Reshaping a nanobody against an iron-sulfur cluster carrier protein

The surface this nanobody covered, on a bacterial iron-sulfur cluster carrier protein, was made mostly of loops, together with a few helical residues near the C-terminal end of the target sequence.

Target sequence: MASDNEANLLPTPDQIESALEGVLDPELGVNIVALGLIYGIEVSPEGIVQLRMTMTTPACPLRTYLARQIAMQLSRIGGITGLRIEWVWDPPWTPEKMRPTARQQLGFPA

Starting nanobody, 116 residues: QVQLVESGGGLVQPRGSLRLSCAASGFTVSDAVMSWYRQAPGKEREMVSTINSAGSPINYSDSVKGRFTISRDNAKNTVYLHMNSLKPEDTAVYYCNAIYRRSVPWGQGTQVTVSS

Predicted complex (target, then binder):
Amino acid sequence: MASDNEANLLPTPDQIESALEGVLDPELGVNIVALGLIYGIEVSPEGIVQLRMTMTTPACPLRTYLARQIAMQLSRIGGITGLRIEWVWDPPWTPEKMRPTARQQLGFPA
Amino acid sequence: QVQLVESGGGLVQPRGSLRLSCAASGFTVSDAVMSWYRQAPGKEREMVSTINSAGSPINYSDSVKGRFTISRDNAKNTVYLHMNSLKPEDTAVYYCNAIYRRSVPWGQGTQVTVSS
């Protein structure tokens, strides 16, 4: 039987963020974390992951595609009981939200 | 052949106005996130303003809010930066940028000089 440590092992926001690096924005081909699309990650005591996130441009078909890709990536993490995505448009995404690696990948000046 | 060409820079007196243009070719500006950046001598390139693909201005740097306006003309495939109440600290090379699919083109820049 697993130790008491395993009964308390909820995924951390960092573990969620790392898994989300496997999800690419289908237009830019850069992962959604490096693009700065994730505005917030919370994990409830019950294991529900709540994501506040945006897109570079709003589009209904792309939201469904991304939600499916996110669910697939997060399904590999133990302790998750649900996923809720809040799509936010305020503040709107700008290129300034990109991490340095995404900026370099897309040719932005250092 | 995705390309951006800025124009409209020049020498202007303080409190003057200027309109910069960014003409795009090889893609449609309404499919992209379009931005203006600027780089003053000895400084890092900084964001000035951004307009989303829907045509809504979505960001301005604090230093230009209320004085600069970004806009888009789809018929001319061109993005504008309307600069009012110009100050000497606005002196810089202004660059147009697009994020369009996997292509992130930059223009060559246009010089704006605000005399003191």
């Amino acid at each position: 039987m697993a130790s008491d440590n395993e009964a308390n092992l909820l995924p951390t926001p960092d573990q969620i963020e790392s898994a989300l690096e496997g999800v690419l924005d289908p237009e830019l081909g850069v992962n959604i974390v490096a693009l700065g699309l994730i505005y917030g990650i919370e994990v409830s005591p019950e294991g529900i992951v709540q994501l506040r996130m945006t897109m570079t441009t709003p589009a209904c078909p792309l939201r469904t595609y991304l939600a499916r890709q996110i669910a697939m990536q997060l399904s590999r993490i133990g302790g998750i009981t649900g996923l809720r995505i809040e799509w936010v448009w305020d503040p709107p995404w700008t290129p300034e939200k990109m991490r340095p690696t995404a900026r370099q990948q897309l040719g932005f000046p250092a | 052949q995705v390309q951006l060409v800025e124009s409209g820079g020049g020498l202007v007196q303080p409190r003057g106005s200027l309109r910069l243009s960014c003409a795009a070719s090889g893609f449609t500006v309404s499919d992209a996130v379009m931005s203006w950046y600027r780089q003053a001598p000895g400084k890092e390139r900084e964001m000035v303003s951004t307009i989303n693909s829907a045509g809504s201005p979505i960001n301005y740097s604090d230093s230009v809010k209320g004085r600069f306006t970004i806009s888009r003309d789809n018929a001319k495939n061109t993005v504008y930066l309307h600069m009012n109440s110009l100050k000497p600290e606005d002196t810089a090379v202004y660059y147009c940028n697009a994020i369009y699919r996997r292509s992130v083109p930059w223009g060559q820049g246009t010089q704006v000089t605000v005399s003191s």

Nobody made or tested these binders, and every structure and outcome here was computed rather than measured. Residues are numbered sequentially along each chain, without an antibody numbering scheme. A script chose the mutations, all in the nanobody, and each trial was built on and compared with the best design so far, called the reference.

Trial 1. With T50S, I58S and R101E, binding was predicted to be far poorer. The variant had no reliable pose. In the starting design, Ile58 in CDR2 had rested on the target's Pro92 and Thr94, while Thr50 grazed target Pro95 and Arg101 in CDR3 grazed target Glu27 and Leu28. Losing a hydrophobic side chain and putting an acid near Glu27 could both have hurt.

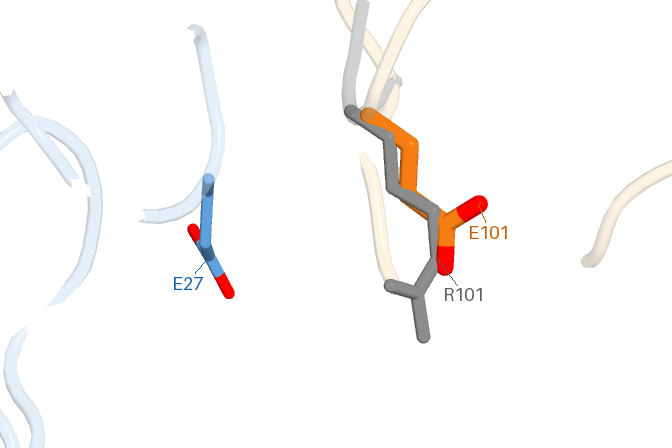
R101E overlaid on the reference pose near target Glu27, with the old side chain gray, the new one orange and target residues blue. Dashes in these pictures mark polar contacts in a single prediction; a bond that most other predictions lack is treated as absent in the text.

Trial 2. Per the model, I58V and I99V probably boosted affinity, and this became the reference. Val58 kept target Pro92 but let go of Thr94. In CDR3, Val99 kept target Trp93 and Phe108 but lost Leu28 and Pro95. Framework Trp106 gained packing on target Gly107. With both shortened side chains touching less, the contacts did not readily explain the gain.

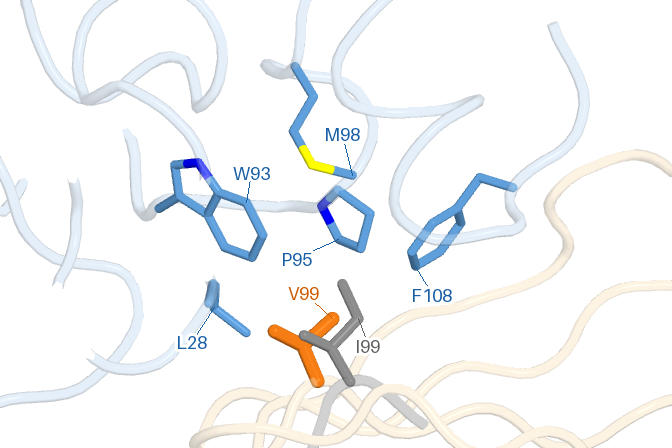
I99V among target Leu28, Trp93, Pro95, Met98 and Phe108.

Trial 3. For S35E, S53I and R101G, the computed verdict was strongly destabilizing for binding. No dependable pose emerged. The reference's Arg101 had formed a salt bridge with target Glu27, which glycine could not supply. Ser35 in CDR1 had brushed target Pro95, a potentially awkward neighbor for a charge, and Ser53 in CDR2 had sat against target Thr57.

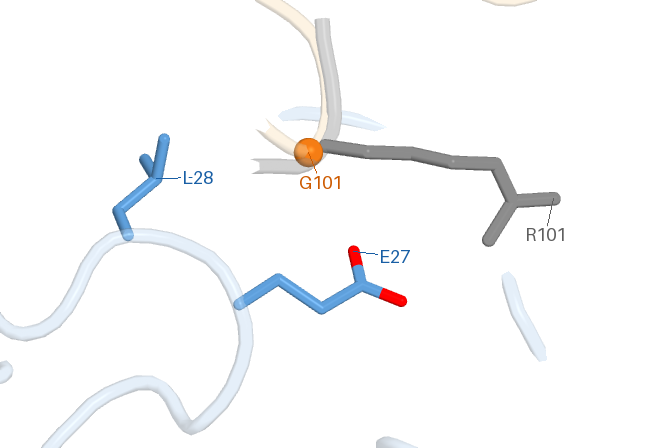
R101G overlaid on the reference pose beside target Glu27 and Leu28.

Trial 4. If S35H, S53R and N97L were made, the model expected much weaker binding. It could not place this variant with confidence. The two serines, near target Pro95 and Thr57, had given way to larger polar side chains, and Asn97 in CDR3, which lay against target Phe108, had lost its amide. Any of the three could have been responsible.

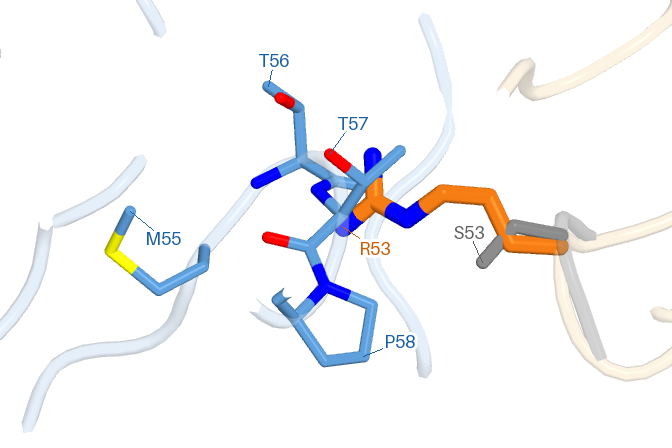
S53R overlaid on the reference pose near target Met55, Thr56, Thr57 and Pro58.

Trial 5. Y100R and S103P raised predicted affinity, and both were carried forward. Neither old CDR3 residue had touched the target consistently. Now Pro103 packed against target Leu106 and Gly107, perhaps also stiffening its own loop, while Arg100 skimmed target Leu28 and Leu106. The pose shifted, bringing the binder's Asn52 and the Ser53 backbone to target Thr57, while Val99 left target Trp93 and Arg101 stopped packing on Glu27.

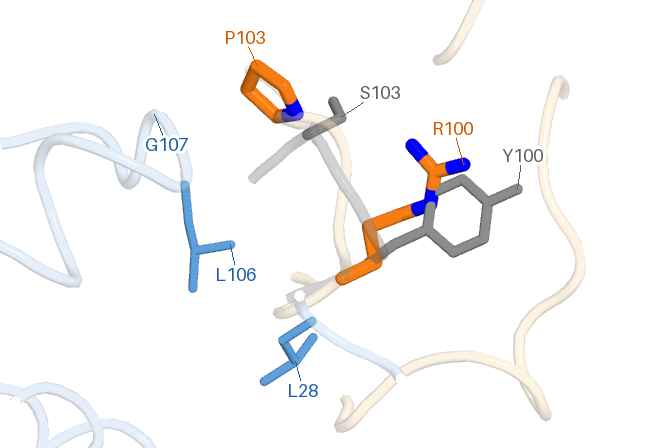
S103P and Y100R near target Leu28, Leu106 and Gly107, with the old binder overlaid on the new pose.

Trial 6. The pair A54S and R102H was computed to destabilize binding. Ser54 in CDR2 only grazed target Thr57, as alanine had, and His102 lost arginine's faint touch on target Leu106. The pose moved, separating the binder's Met47 from target Pro95 and Val58 from target Pro92. Those indirect losses may have mattered more than the local ones.

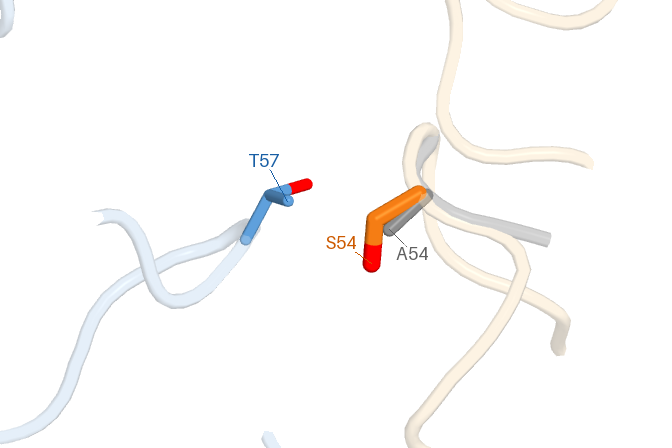
A54S next to target Thr57.

Trial 7. With A32I, V33M and V99L, binding was likely to be better, and the variant became the reference. Ile32 in CDR1 stayed clear of the target, as alanine had, and Met33 kept valine's contacts with target Trp93 and Pro95. Leu99 held target Leu28 and Phe108 and traded Pro95 and Met98 for Trp93. Elsewhere, the binder's Tyr37, Thr50 and Val58 gained packing on target Pro109, Pro95 and Thr94 respectively, though CDR2 loosened its hold on Thr57. A better hydrophobic fit around Trp93 was a plausible cause, but no mutation was isolated.

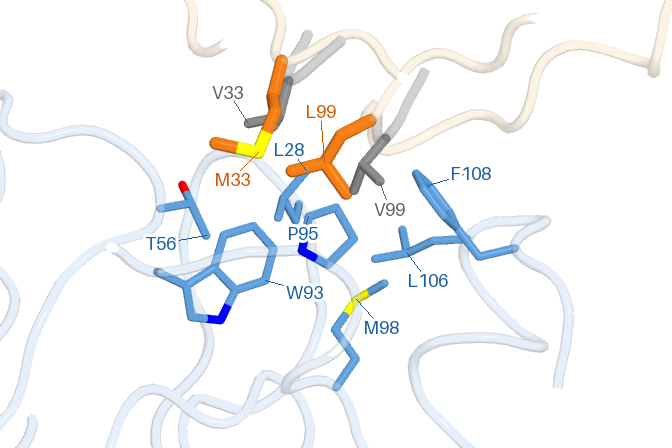
V99L and V33M with target residues including Leu28, Trp93, Pro95 and Phe108.

Trial 8. According to the model, S35L and N52M probably left affinity about the same, so the reference stood. Leu35 pressed on target Pro95 and Phe108, which serine had only brushed, and Met52 reached target Thr56 and Pro58, where asparagine had made no steady contact. However, the binder's Tyr37 and Met47 lost target Glu96, and Met33 lost Pro95. Gains and losses apparently canceled.

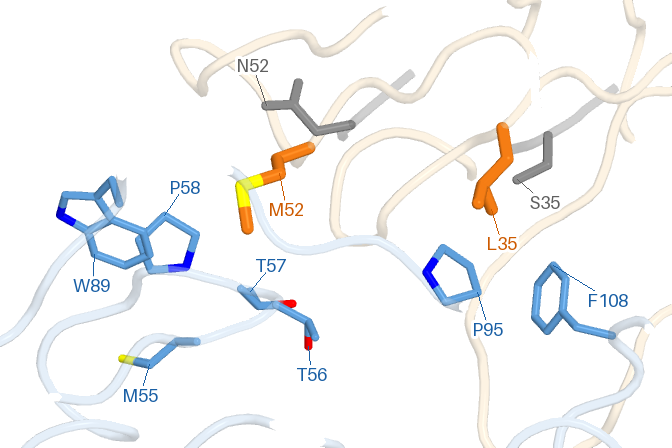
S35L and N52M with target residues including Thr56, Pro58, Pro95 and Phe108.

Trial 9. The predicted verdict on N52M with V58A was weaker binding. Met52 again reached target Thr56, but Ala58 gave up valine's packing on target Pro92 and Thr94, and the binder's Asn59 lost its hydrogen bond to target Glu96. Since N52M had been part of a neutral pair, the shortened residue 58 was the likelier cause.

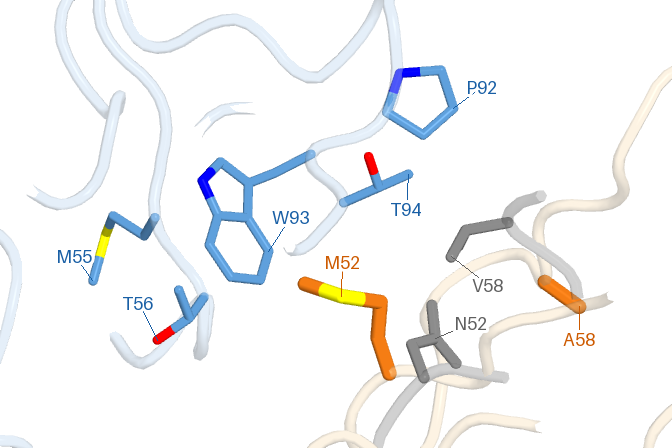
V58A and N52M with target Met55, Thr56, Pro92, Trp93 and Thr94.

Trial 10. If V29I, S35L and G55S were made, binding was expected to be comparable, and the reference was kept. Positions 29 and 55 had no steady target contact before or after. Leu35 again packed on target Pro95 and Phe108, and the same losses at Glu96 and Pro95 followed, which suggested that the leucine drove this exchange.

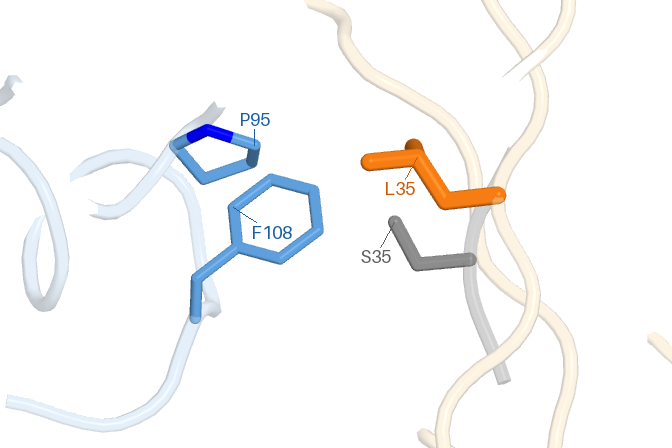
S35L beside target Pro95 and Phe108.

Trial 11. Per the model, M33W and V58T sharply lowered affinity. Trp33 kept methionine's partners, target Trp93 and Pro95, and added Thr94 and a hydrogen bond to the Thr56 backbone. Thr58, shaped like valine but polar, lost target Pro92 and scarcely met Thr94, while the binder's Asn59 lost both Thr94 and Glu96. The bulky ring, the new hydroxyl or both may have unseated this part of CDR2.

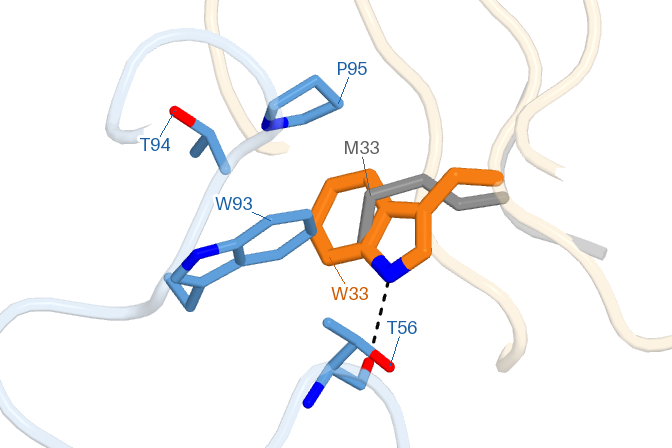
M33W with target Thr56, Trp93, Thr94 and Pro95.

Trial 12. V58L with L99F was computed to be heavily destabilizing for binding. No credible pose was found. Val58 had lain on target Pro92 and Thr94, and Leu99 among target Leu28, Trp93 and Phe108. Both replacements were still hydrophobic, so size or shape was the more probable problem.

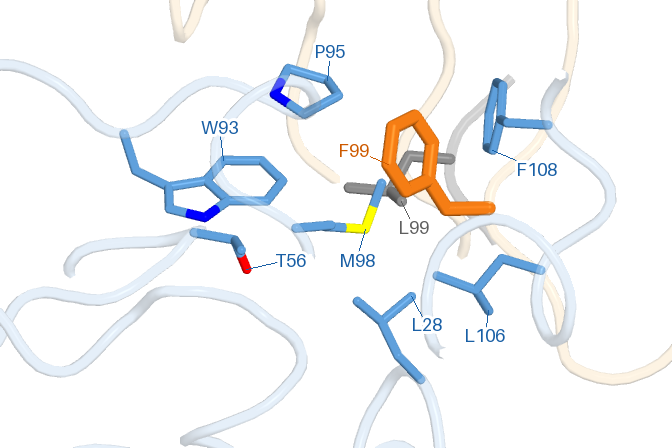
L99F overlaid on the reference pose among target residues including Leu28, Trp93 and Phe108.

Trial 13. With S53G and N97H, binding was likely to be poorer. Gly53, like serine, just brushed target Thr57. Asn97 had hydrogen-bonded to the backbone of target Gly107, whereas His97 bonded to that of Leu106 and packed on Gly107, still touching Phe108. The binder's Tyr37 lost its bond to target Glu96, but similar losses had been tolerated, so the contacts left the drop partly unexplained.

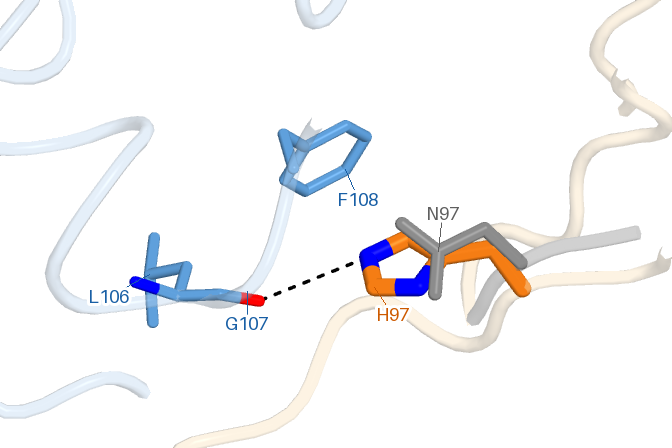
N97H beside target Leu106, Gly107 and Phe108.

Trial 14. The model indicated that S53R and P103L cut affinity severely. The variant could not be placed reliably. Arginine replaced a small residue near target Thr57, and leucine replaced the proline ring that had rested on target Leu106 and Gly107. Crowding and a looser CDR3 were both possible explanations.

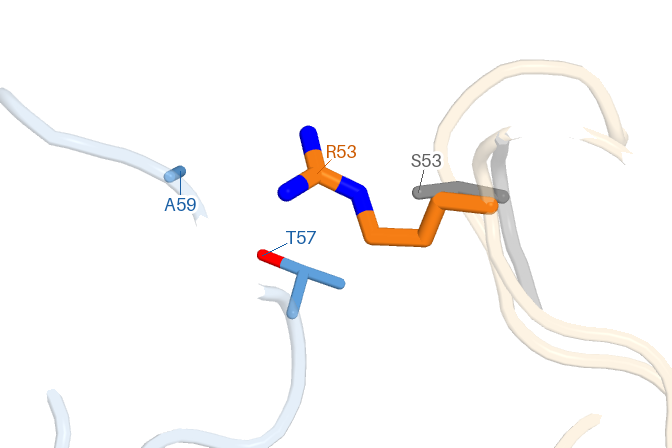
S53R overlaid on the reference pose near target Thr57 and Ala59.

Trial 15. For T50D and P103G, the predicted verdict was a large loss of binding. Again the pose was uncertain. Thr50 had packed on target Pro95, and an aspartate there would put a charge against a nonpolar ring. Gly103 had no side chain to offer target Leu106 and Gly107.

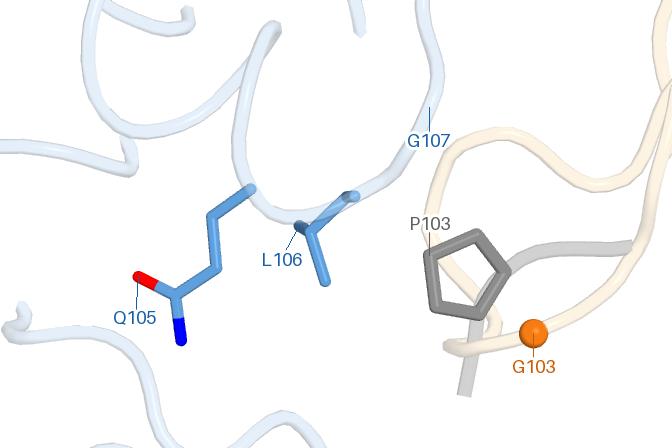
P103G overlaid on the reference pose beside target Gln105, Leu106 and Gly107.

Trial 16. If N97Y, L99V and R100F were made, binding was expected to be far weaker. Tyr97 kept asparagine's contacts and added a hydrogen bond to the target's Leu106 backbone. Val99 kept leucine's partners and added target Pro95, while Phe100, like arginine, only skimmed the surface. Yet the binder's Thr50, Val58 and Asn59 lost their respective contacts with target Pro95, Thr94 and Glu96. Valine had served at 99 before, so the aromatic newcomers were the stronger suspects.

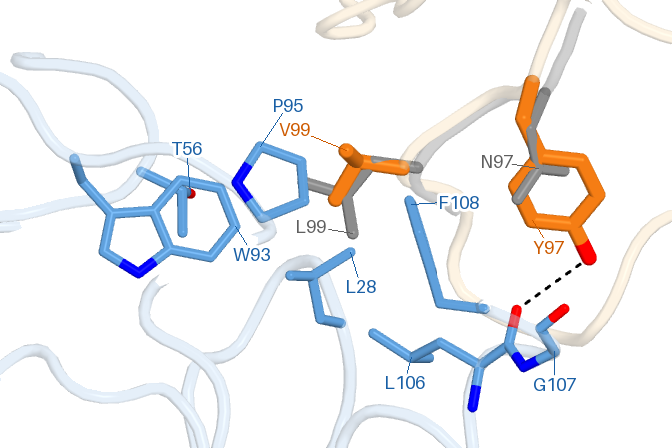
L99V and N97Y with target residues including Trp93, Pro95, Gly107 and Phe108.

Trial 17. Per the model, V58A and P103R probably lowered affinity. Arg103 kept proline's packing on target Leu106 and Gly107 and added a hydrogen bond to the Gln104 backbone. Ala58 again lost target Pro92 and Thr94, and the binder's Asn59 again lost Glu96. The repeat of trial 9 pointed toward the alanine.

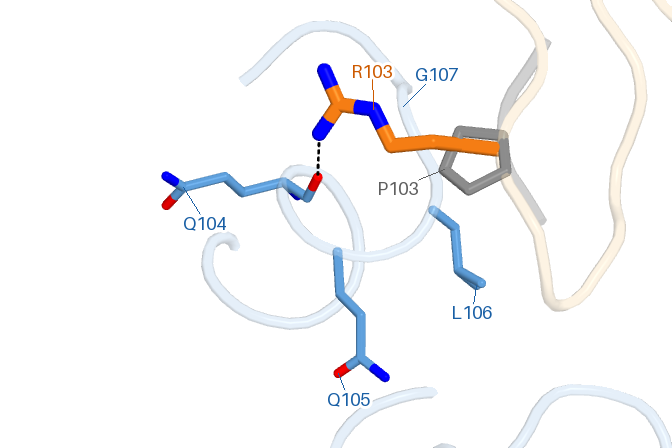
P103R with target Gln104, Gln105, Leu106 and Gly107.

Trial 18. The computed verdict on S35P, A98V and R101K was much poorer binding. Pro35 packed on target Phe108 but no longer brushed Pro95, and Val98 grazed Phe108 as alanine had. Lys101 stayed on target Leu28 without arginine's hydrogen bond to the Pro26 backbone. The binder's Asn59 and Asn97 also lost their hydrogen bonds, possibly because proline distorted the strand carrying residue 35.

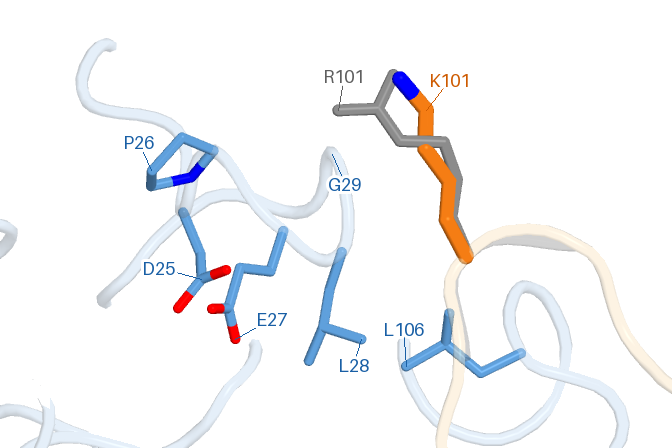
R101K near target residues including Pro26, Glu27 and Leu28.

Trial 19. With A98G, L99F and R100I, binding was predicted to fall steeply. No trustworthy pose resulted. Ala98 and Arg100 had touched the target only lightly, whereas Leu99 had nestled among target Leu28, Trp93 and Phe108. As in trial 12, phenylalanine may have been too large there, though it was never tried alone.

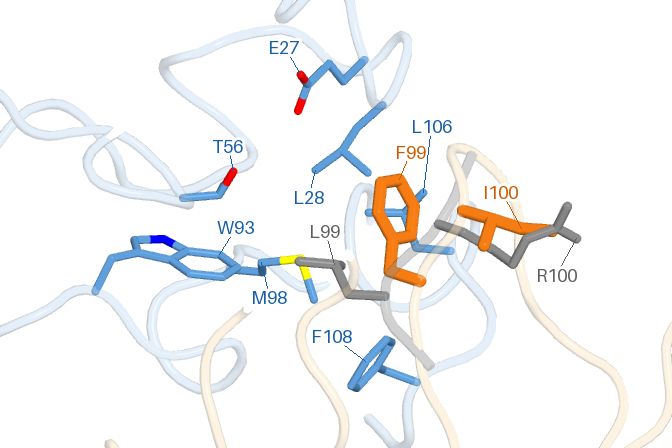
L99F and R100I overlaid on the reference pose near target residues including Leu28, Trp93, Leu106 and Phe108.

The best design overall came from trial 7 and carried A32I, V33M, I58V, I99L, Y100R and S103P. Its interface was modelled with confidence, and its predicted binding was far better than that of the start.

Final sequence: QVQLVESGGGLVQPRGSLRLSCAASGFTVSDIMMSWYRQAPGKEREMVSTINSAGSPVNYSDSVKGRFTISRDNAKNTVYLHMNSLKPEDTAVYYCNALRRRPVPWGQGTQVTVSS

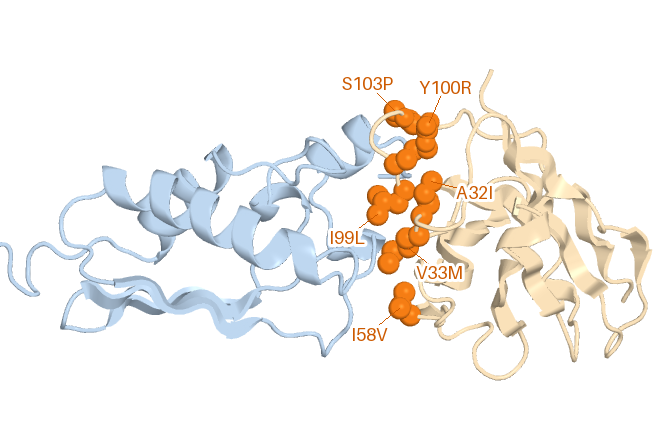
The whole final complex, with the target pale blue, the binder pale orange and the side chains that differ from the start as orange spheres.

Because mutations always came in groups, the preferences at single positions remained inferences. The predictions favored medium-sized aliphatic side chains over the target's hydrophobic patch: Leu99 against Leu28, Trp93 and Phe108, Met33 against Trp93 and Pro95, and Val58 against Pro92 and Thr94. They also favored the binder's Thr50 on target Pro95 and its Pro103 on target Leu106 and Gly107.

Around that patch, the favored design made hydrogen bonds from Tyr37 and Asn59 to target Glu96, from Asn97 to the target's Gly107 backbone, and from Arg101 to its Pro26 backbone. Framework Met47 and Trp106 added packing on target Glu96 and Pro109 respectively. Every variant seen to lose the Asn59 bond had weaker predicted binding.

The predictions argued against aromatic rings at binder positions 33, 97 and 99, alanine or polar residues at 58, bulk at 53, acids at 35, 50 and 101, and replacing Arg101 or Pro103. Above all, they favored keeping CDR2 and CDR3 seated together, since extra contacts in one place repeatedly failed to pay when they cost the hold on the target's stretch from Pro92 to Glu96.